A binder for this site on the DUF2087 domain-containing protein from Cryobacterium has to cover nonpolar side chains interspersed with acidic and basic ones, while compensating any charged group that it shields from water.

The target sequence is MNTTQPHIDEILRAFFERELEGSRGPITRQRITRVYQRLLVCLETDAESILVGDDRVLLAAERELEPDGAFVRTMHADDLLFGLESFLREPWLDPMKQERQDQRVQLRLTSGLIRMLLLARLIDRYRYACPLAELQARIATLSRPLYPRRMQQIIPGVEPWR

The starting design, an 83-residue minibinder, is MDRERYERVRAEFLAYLERYARDNGISPDVAEAIREDPEFDEFVAEMADDPEYHPFSSLRWQRQFLEFIEQQIEKYRAEAAAR

In silico complex, binder last:
Amino acid sequence: MNTTQPHIDEILRAFFERELEGSRGPITRQRITRVYQRLLVCLETDAESILVGDDRVLLAAERELEPDGAFVRTMHADDLLFGLESFLREPWLDPMKQERQDQRVQLRLTSGLIRMLLLARLIDRYRYACPLAELQARIATLSRPLYPRRMQQIIPGVEPWR
Amino acid sequence: MDRERYERVRAEFLAYLERYARDNGISPDVAEAIREDPEFDEFVAEMADDPEYHPFSSLRWQRQFLEFIEQQIEKYRAEAAAR
């Protein structure tokens, strides 16, 4: 099968390089880097539960050749979208073990990633309208207790996607 | 099987199907065929029996259901074209 779609590793590299370039200081860069590494581990760990159909065979074949990063080298934006749902669940987002600021950054970056996928037309907003609505609702719910009550209606960086 | 849970899960998948069909231009005839196919009720029963299924925030089951309805759409479009 011939495809012109970028793989997940290319998508993530472009997104996180931009986020790191735009960050204000070393503490924020450390938090962004931790989120990036955490996402890479999440995607490889949860790969079988993310994938449907014959892509599992492709992943197994790639893992026999080079297991490190096999999922992100072989899969595309649709699989990333559903992998981000895994990234919002324990153990990858863990209110009991993660610092509040790390959770905020993780949620903001997850929302920003989905926004980029939509703006770049890497995912079809009509095909995935229901999953996108659920992800938006979950991000909003998870973000709310991380901010003071006065800010909970206007949470930075997690606005609804157009 | 818990009948009440089955009916809740069925209602959710019907709402999903209706929204998907509207957003993606699926004909009402194809959407109705999918709703009436015994495979739809079998899929719902399997999901209702899964103790880990959660109706409000489970994208895992939404992905499985999306695969199911796209396969069913292909099936019924192919049958219509063969006539």
């Amino acid at each position: 099968m011939n495809t012109t779609q970028p793989h997940i590793d290319e998508i993530l590299r472009a997104f996180f390089e931009r986020e790191l370039e735009g960050s204000r200081g070393p503490i924020t860069r450390q938090r962004i880097t931790r989120v990036y590494q955490r996402l890479l581990v999440c995607l490889e760990t949860d790969a079988e539960s993310i994938l449907v159909g014959d892509d599992r065979v492709l992943l197994a074949a790639e893992r026999e050749l080079e297991p490190d990063g096999a999922f992100v080298r072989t899969m595309h934006a649709d699989d990333l979208l559903f992998g981000l749902e895994s990234f919002l669940r324990e153990p990858w987002l863990d209110p009991m073990k993660q610092e509040r600021q790390d959770q905020r950054v993780q949620l903001r970056l997850t929302s920003g990633l989905i926004r980029m996928l939509l703006l770049a037309r890497l995912i079809d907003r009509y095909r995935y309208a229901c999953p996108l609505a659920e992800l938006q609702a979950r991000i909003a719910t998870l973000s709310r207790p991380l901010y003071p009550r006065r800010m909970q209606q206007i949470i930075p960086g997690v606005e609804p996607w157009r | 099987m818990d009948r009440e849970r089955y009916e809740r899960v069925r209602a959710e998948f019907l709402a999903y199907l209706e929204r998907y069909a509207r957003d993606n231009g699926i004909s009402p005839d194809v959407a109705e065929a999918i709703r009436e196919d015994p495979e739809f009720d079998e899929f719902v029963a399997e999901m209702a029996d899964d103790p880990e299924y959660h109706p409000f925030s489970s994208l895992r089951w939404q992905r499985q259901f999306l695969e199911f309805i796209e396969q069913q759409i292909e099936k019924y479009r192919a049958e219509a074209a063969a006539r």

Helix 1 of the binder lies against target Y126, R127 and C130. A binder loop carries L59 toward target F82 and L135, and helix 4 runs past target V52, D79 and Y128. All structures and binding outcomes here are computational estimates, and none has been measured. Each design is made from and compared with the baseline, meaning the best design so far, and mutations always refer to the binder.

Y16F+L66I changes a helix 1 tyrosine that rests on target C130 and a helix 4 leucine that rests on target Y128. Predicted affinity increases relative to the starting design. F16 keeps its contact, and I66 reaches target P131 as well as Y128. Elsewhere, binder L59 and N24 gain hydrogen bonds to target E85 and R127, while binder R63 loses one to target I50. The branched isoleucine may fit better, although the mutations are not tested separately. Both enter the baseline.

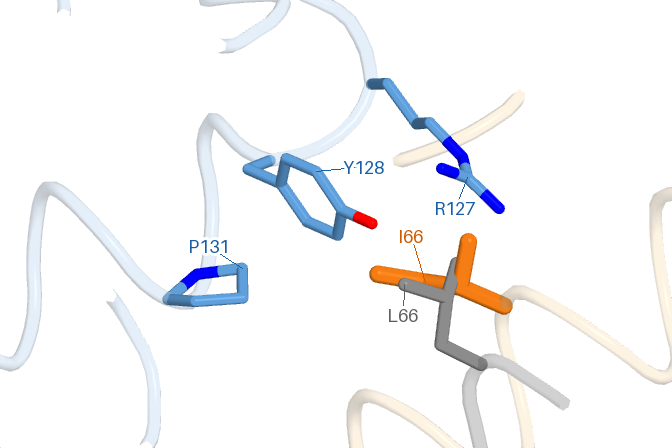
L66I beside target R127, Y128 and P131, with the old side chain gray, the new one orange and target residues blue. Only one of the repeated predictions is pictured each time, with dashes for its possible hydrogen bonds; a bond that most other predictions lack is treated as absent in the text.

L59K replaces the loop leucine nestled among target F82, E85, P131, E134 and L135. Binding after this mutation is predicted to be far weaker, and the binder can no longer be placed reliably on the target. Burying a charge in this partly nonpolar pocket probably costs more than the nearby glutamates repay. L59 is retained.

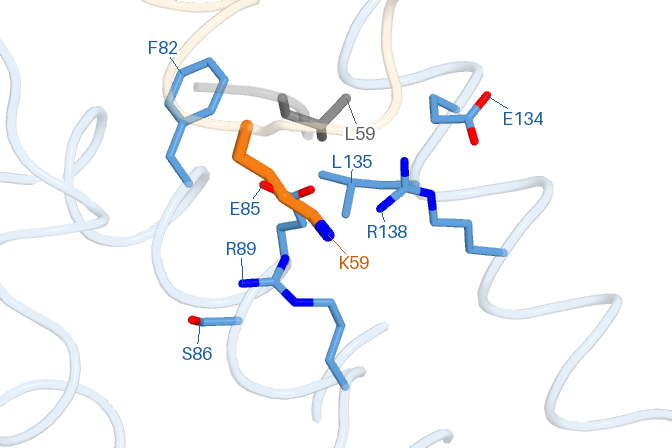
L59K superimposed on the earlier pose, with target F82, E85, S86, R89, E134, L135 and R138.

S57G removes the side chain of a loop serine whose backbone hydrogen-bonds to target R138. With S57G in place, the binder is predicted to outbind the baseline. That bond persists, and binder R63 recovers its hydrogen bond to the backbone of target I50 while losing contact with target D78. Glycine allows backbone angles that other residues disfavor, which may let the loop settle with less strain. S57G is carried forward.

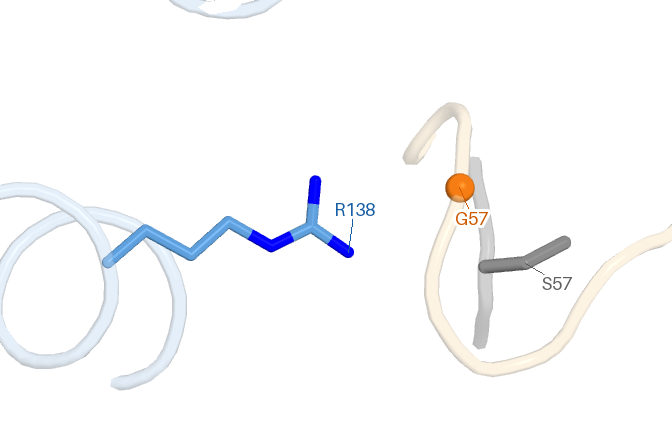
S57G beside target R138.

The helix 1 mutation F13S, at a position with no steady target contact, weakens predicted binding. Serine makes no lasting contact either, and binder L59 loses the packing against target R138 that it has in the baseline. Direct contacts at position 13 cannot explain the result, but the phenylalanine may support the binder's own fold. F13 stays.

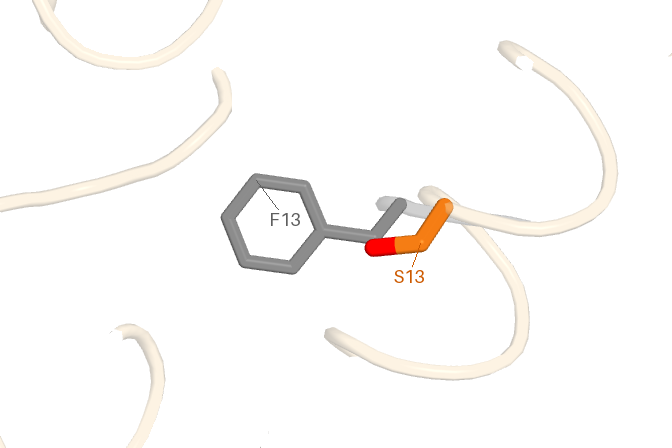
F13S, with no target residue near enough to be drawn.

G57K+E70P alters the loop glycine bonded to target R138 and a helix 4 glutamate that forms a salt bridge with target R127. Computed affinity falls sharply against the baseline. K57 keeps the backbone bond, but P70 only grazes R127. The lost salt bridge, proline's tendency to disrupt helices and a lysine placed near an arginine could each contribute. Neither mutation is kept.

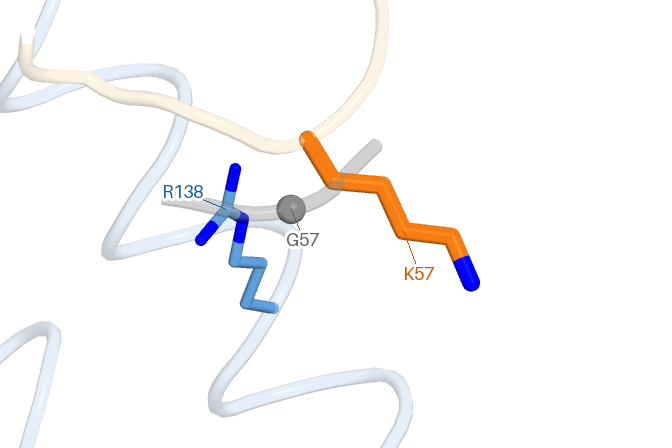
G57K beside target R138.

S58Y puts an aromatic ring at a loop position where serine only brushes target E85 and R89. Modelled binding after the mutation is weaker. Y58 lies against R89 and bonds to E85 through its backbone, but binder R60 and R63 lose hydrogen bonds to the backbone of target L51 and I50, and binder Q62 leaves target P131. Accommodating the ring seems to displace helix 4, and S58 remains.

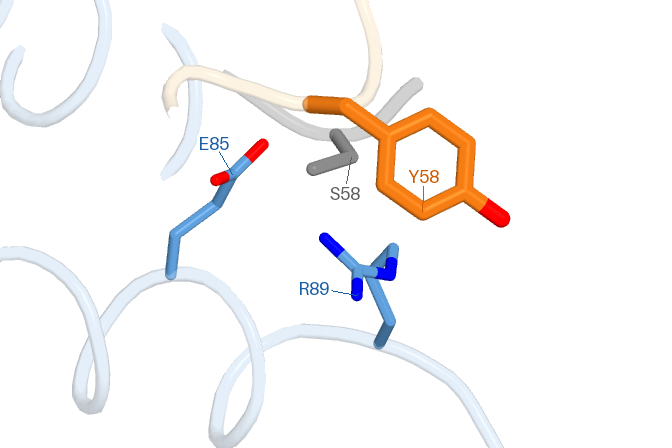
S58Y beside target E85 and R89.

R19Q exchanges a helix 1 arginine that leans on target C130 for a neutral amide. With R19Q in place, the binder is expected to roughly match the baseline. Q19 also touches C130, suggesting that this contact needs no positive charge. The baseline is unchanged.

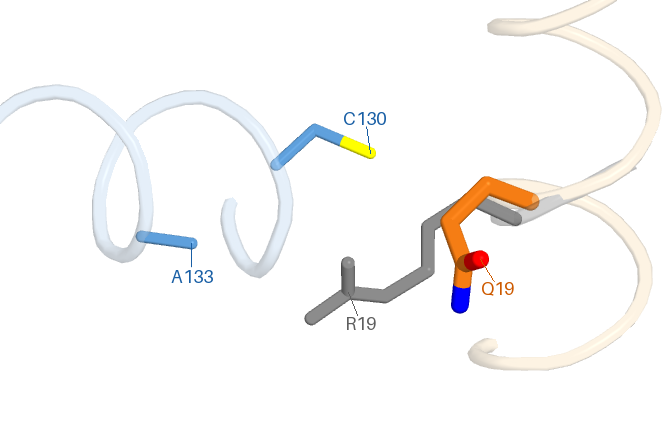
R19Q beside target C130 and A133.

The double mutation F16M+R19Q, affecting two residues that both contact target C130, leaves predicted binding about as it is. M16 and Q19 still meet the cysteine, so a flexible thioether can apparently stand in for the aromatic ring here. The pair is not adopted.

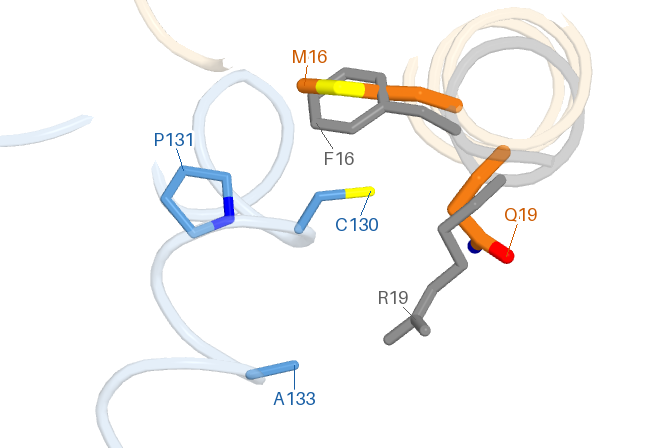
F16M+R19Q beside target C130, P131 and A133.

Q64V+I66G changes two helix 4 residues, a glutamine at the fringe of target V52 and the isoleucine seated on target R127, Y128 and P131. Predicted affinity decreases greatly relative to the baseline, and no dependable bound arrangement emerges. Glycine removes the nonpolar side chain and tends to destabilize helices, making it the likelier cause, though valine may share responsibility. The design is discarded.

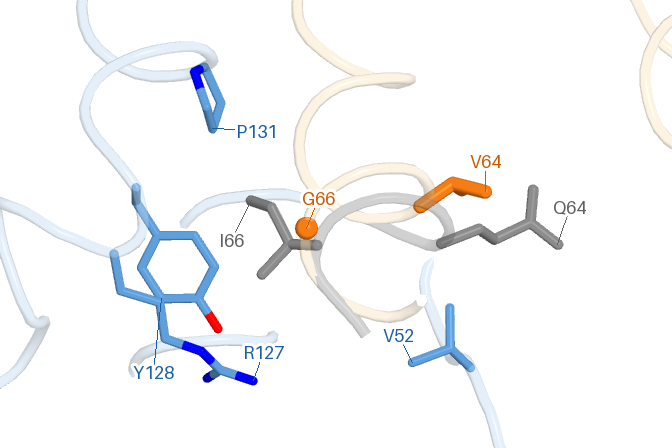
Q64V+I66G superimposed on the earlier pose, with target V52, R127, Y128 and P131.

F56M+G57N replaces adjacent loop residues whose backbones both hydrogen-bond to target R138. Binding after these mutations is computed to be weaker. Both bonds disappear, and the new residues merely skim the surface around target E85 and R89. Binder L59 and R60 also lose hydrogen bonds to target E85 and L51. The spread of these losses suggests a change in loop shape. F56 and G57 are retained.

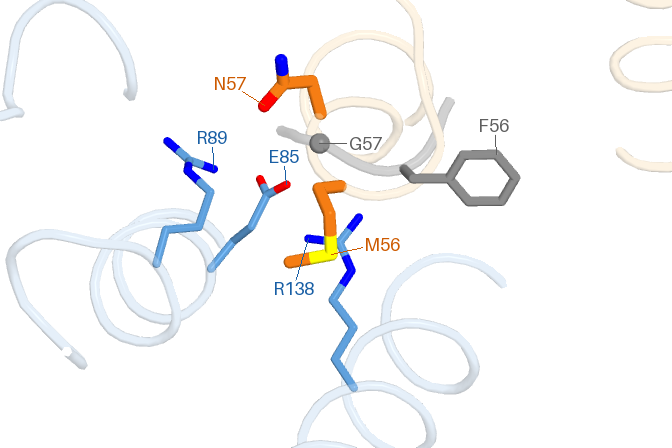
F56M+G57N beside target E85, R89 and R138.

Y20W+S58D changes a helix 1 tyrosine in faint contact with target R127 and the loop serine near target E85 and R89. With both in place, the binder is predicted to underperform the baseline. W20 forms a hydrogen bond to the R127 backbone, but D58 hardly engages target E85 and R138, and binder R60 loses its bonds to the backbone of target S49 and L51. An acid near E85 may offset any benefit from the tryptophan. This design is set aside.

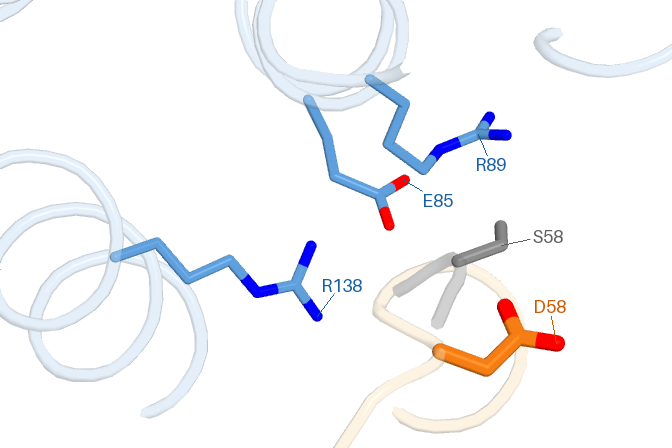
S58D beside target E85, R89 and R138.

The loop mutation G57E, which adds an acid where the glycine backbone bonds to target R138, weakens modelled binding. The backbone bond survives, but no salt bridge appears. Since serine also fares worse than glycine, and neither the lysine nor the asparagine design helps, backbone freedom probably matters more here than charge. G57 stays.

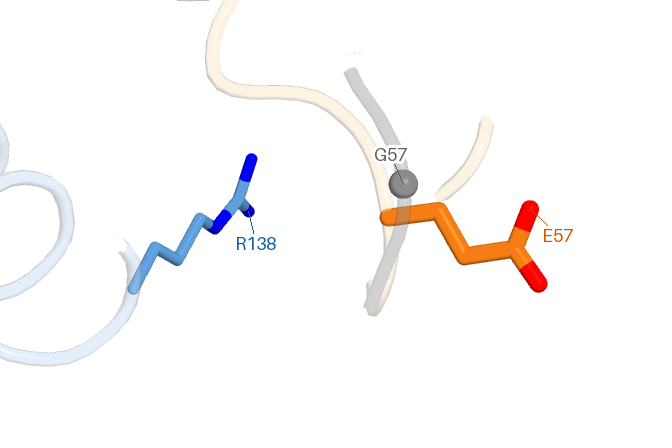
G57E beside target R138.

R63V+E70S replaces two charged residues in helix 4. R63 pairs with target D79, lies against target V52 and F82, and bonds to the backbone of target I50, while E70 pairs with target R127. Expected affinity drops steeply from the baseline, and the binder's position becomes uncertain. Neither short, neutral replacement can form a salt bridge, which plausibly explains the decline. Both are rejected.

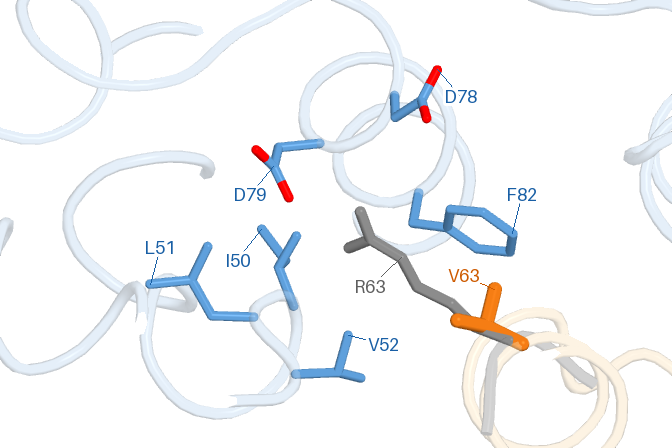
R63V superimposed on the earlier pose, with target I50, L51, V52, D78, D79 and F82.

R63L+E67L substitutes leucines for the same arginine and for a helix 4 glutamate that touches target V52 in the current baseline. Predicted binding after this pair is far weaker, again without a well-defined complex. Both designs lacking R63 suggest that nonpolar bulk cannot replace its polar interactions, although each carries a second mutation. The baseline stands.

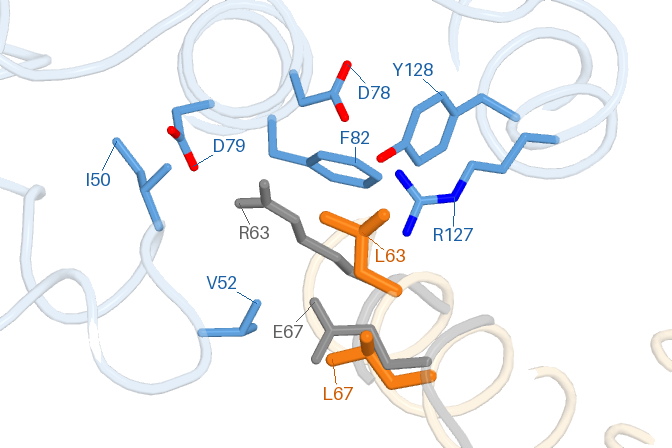
R63L+E67L superimposed on the earlier pose, with target I50, V52, D78, D79, F82, R127 and Y128.

Y20W+D23I changes the tyrosine that grazes target R127 and a helix 1 aspartate resting on target A129. With these in place, the binder is predicted to outbind the baseline. W20 hydrogen-bonds to the R127 backbone and covers target C130, while I23 contacts target Y126 as well as A129. The indole offers both a hydrogen-bond donor and a broad face, and isoleucine probably suits this nonpolar patch better than a carboxylate. Their separate contributions are unresolved, and both join the baseline.

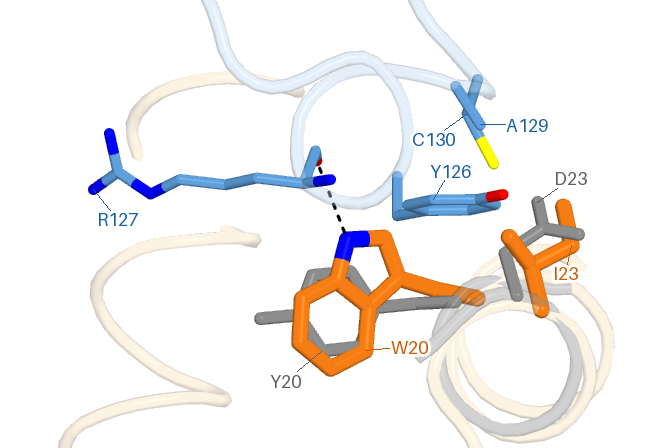
Y20W+D23I beside target Y126, R127, A129 and C130.

The loop pair F56M+S58D, replacing the phenylalanine whose backbone bonds to target R138 and the serine near target E85 and R89, weakens computed binding. M56 holds no steady contact, and D58 brings its negative charge close to E85. Binder W20 also loses its packing on target C130, and binder R60 its bond to target L51. Repulsion and a loosened loop may together shift the binder. Neither mutation is carried forward.

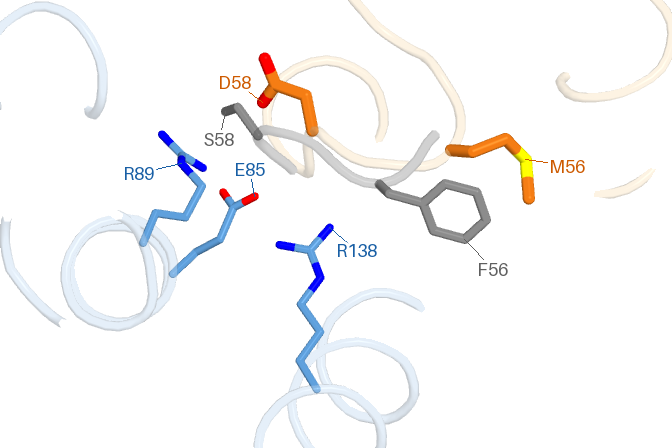
F56M+S58D beside target E85, R89 and R138.

The best design overall carries Y16F+Y20W+D23I+S57G+L66I. Its interface is modelled with confidence, and it is predicted to bind far more strongly than the starting design.

Its sequence is MDRERYERVRAEFLAFLERWARINGISPDVAEAIREDPEFDEFVAEMADDPEYHPFGSLRWQRQFIEFIEQQIEKYRAEAAAR

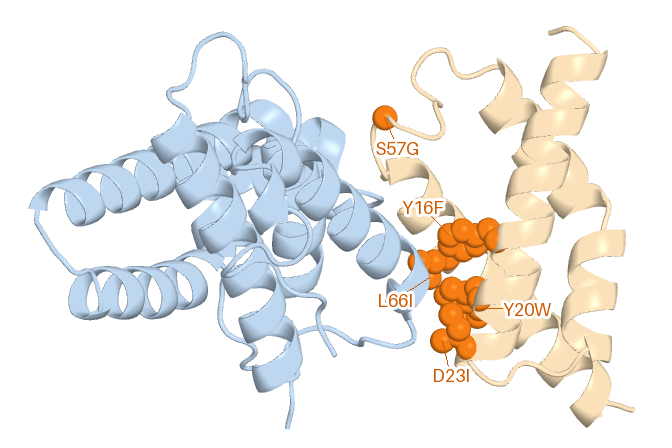
The whole final complex, with the target pale blue, the binder pale orange and side chains that differ from the start as orange spheres.

For this target, the predictions favor a binder with leucine at position 59, in the pocket around target F82 and L135, and a nonpolar side chain such as isoleucine at 66, against target Y128 and P131. They also favor keeping binder R63 and E70 opposite target D79 and R127, although the evidence for positions 63, 66 and 70 comes from paired mutations. In helix 1, W20 together with I23 suits the target surface from Y126 to C130, positions 16 and 19 tolerate methionine and glutamine, and F13 is worth keeping despite making no steady target contact.

In the loop, the preferred combination is F56, G57 and a small, neutral S58, which presents backbone to target R138 while preserving the hydrogen bonds from binder R60 and R63 to the target backbone. The predictions argue against lysine at 59, a side chain at 57, bulk or negative charge at 58, nonpolar replacements for R63, and glycine or proline along the binding face of helix 4.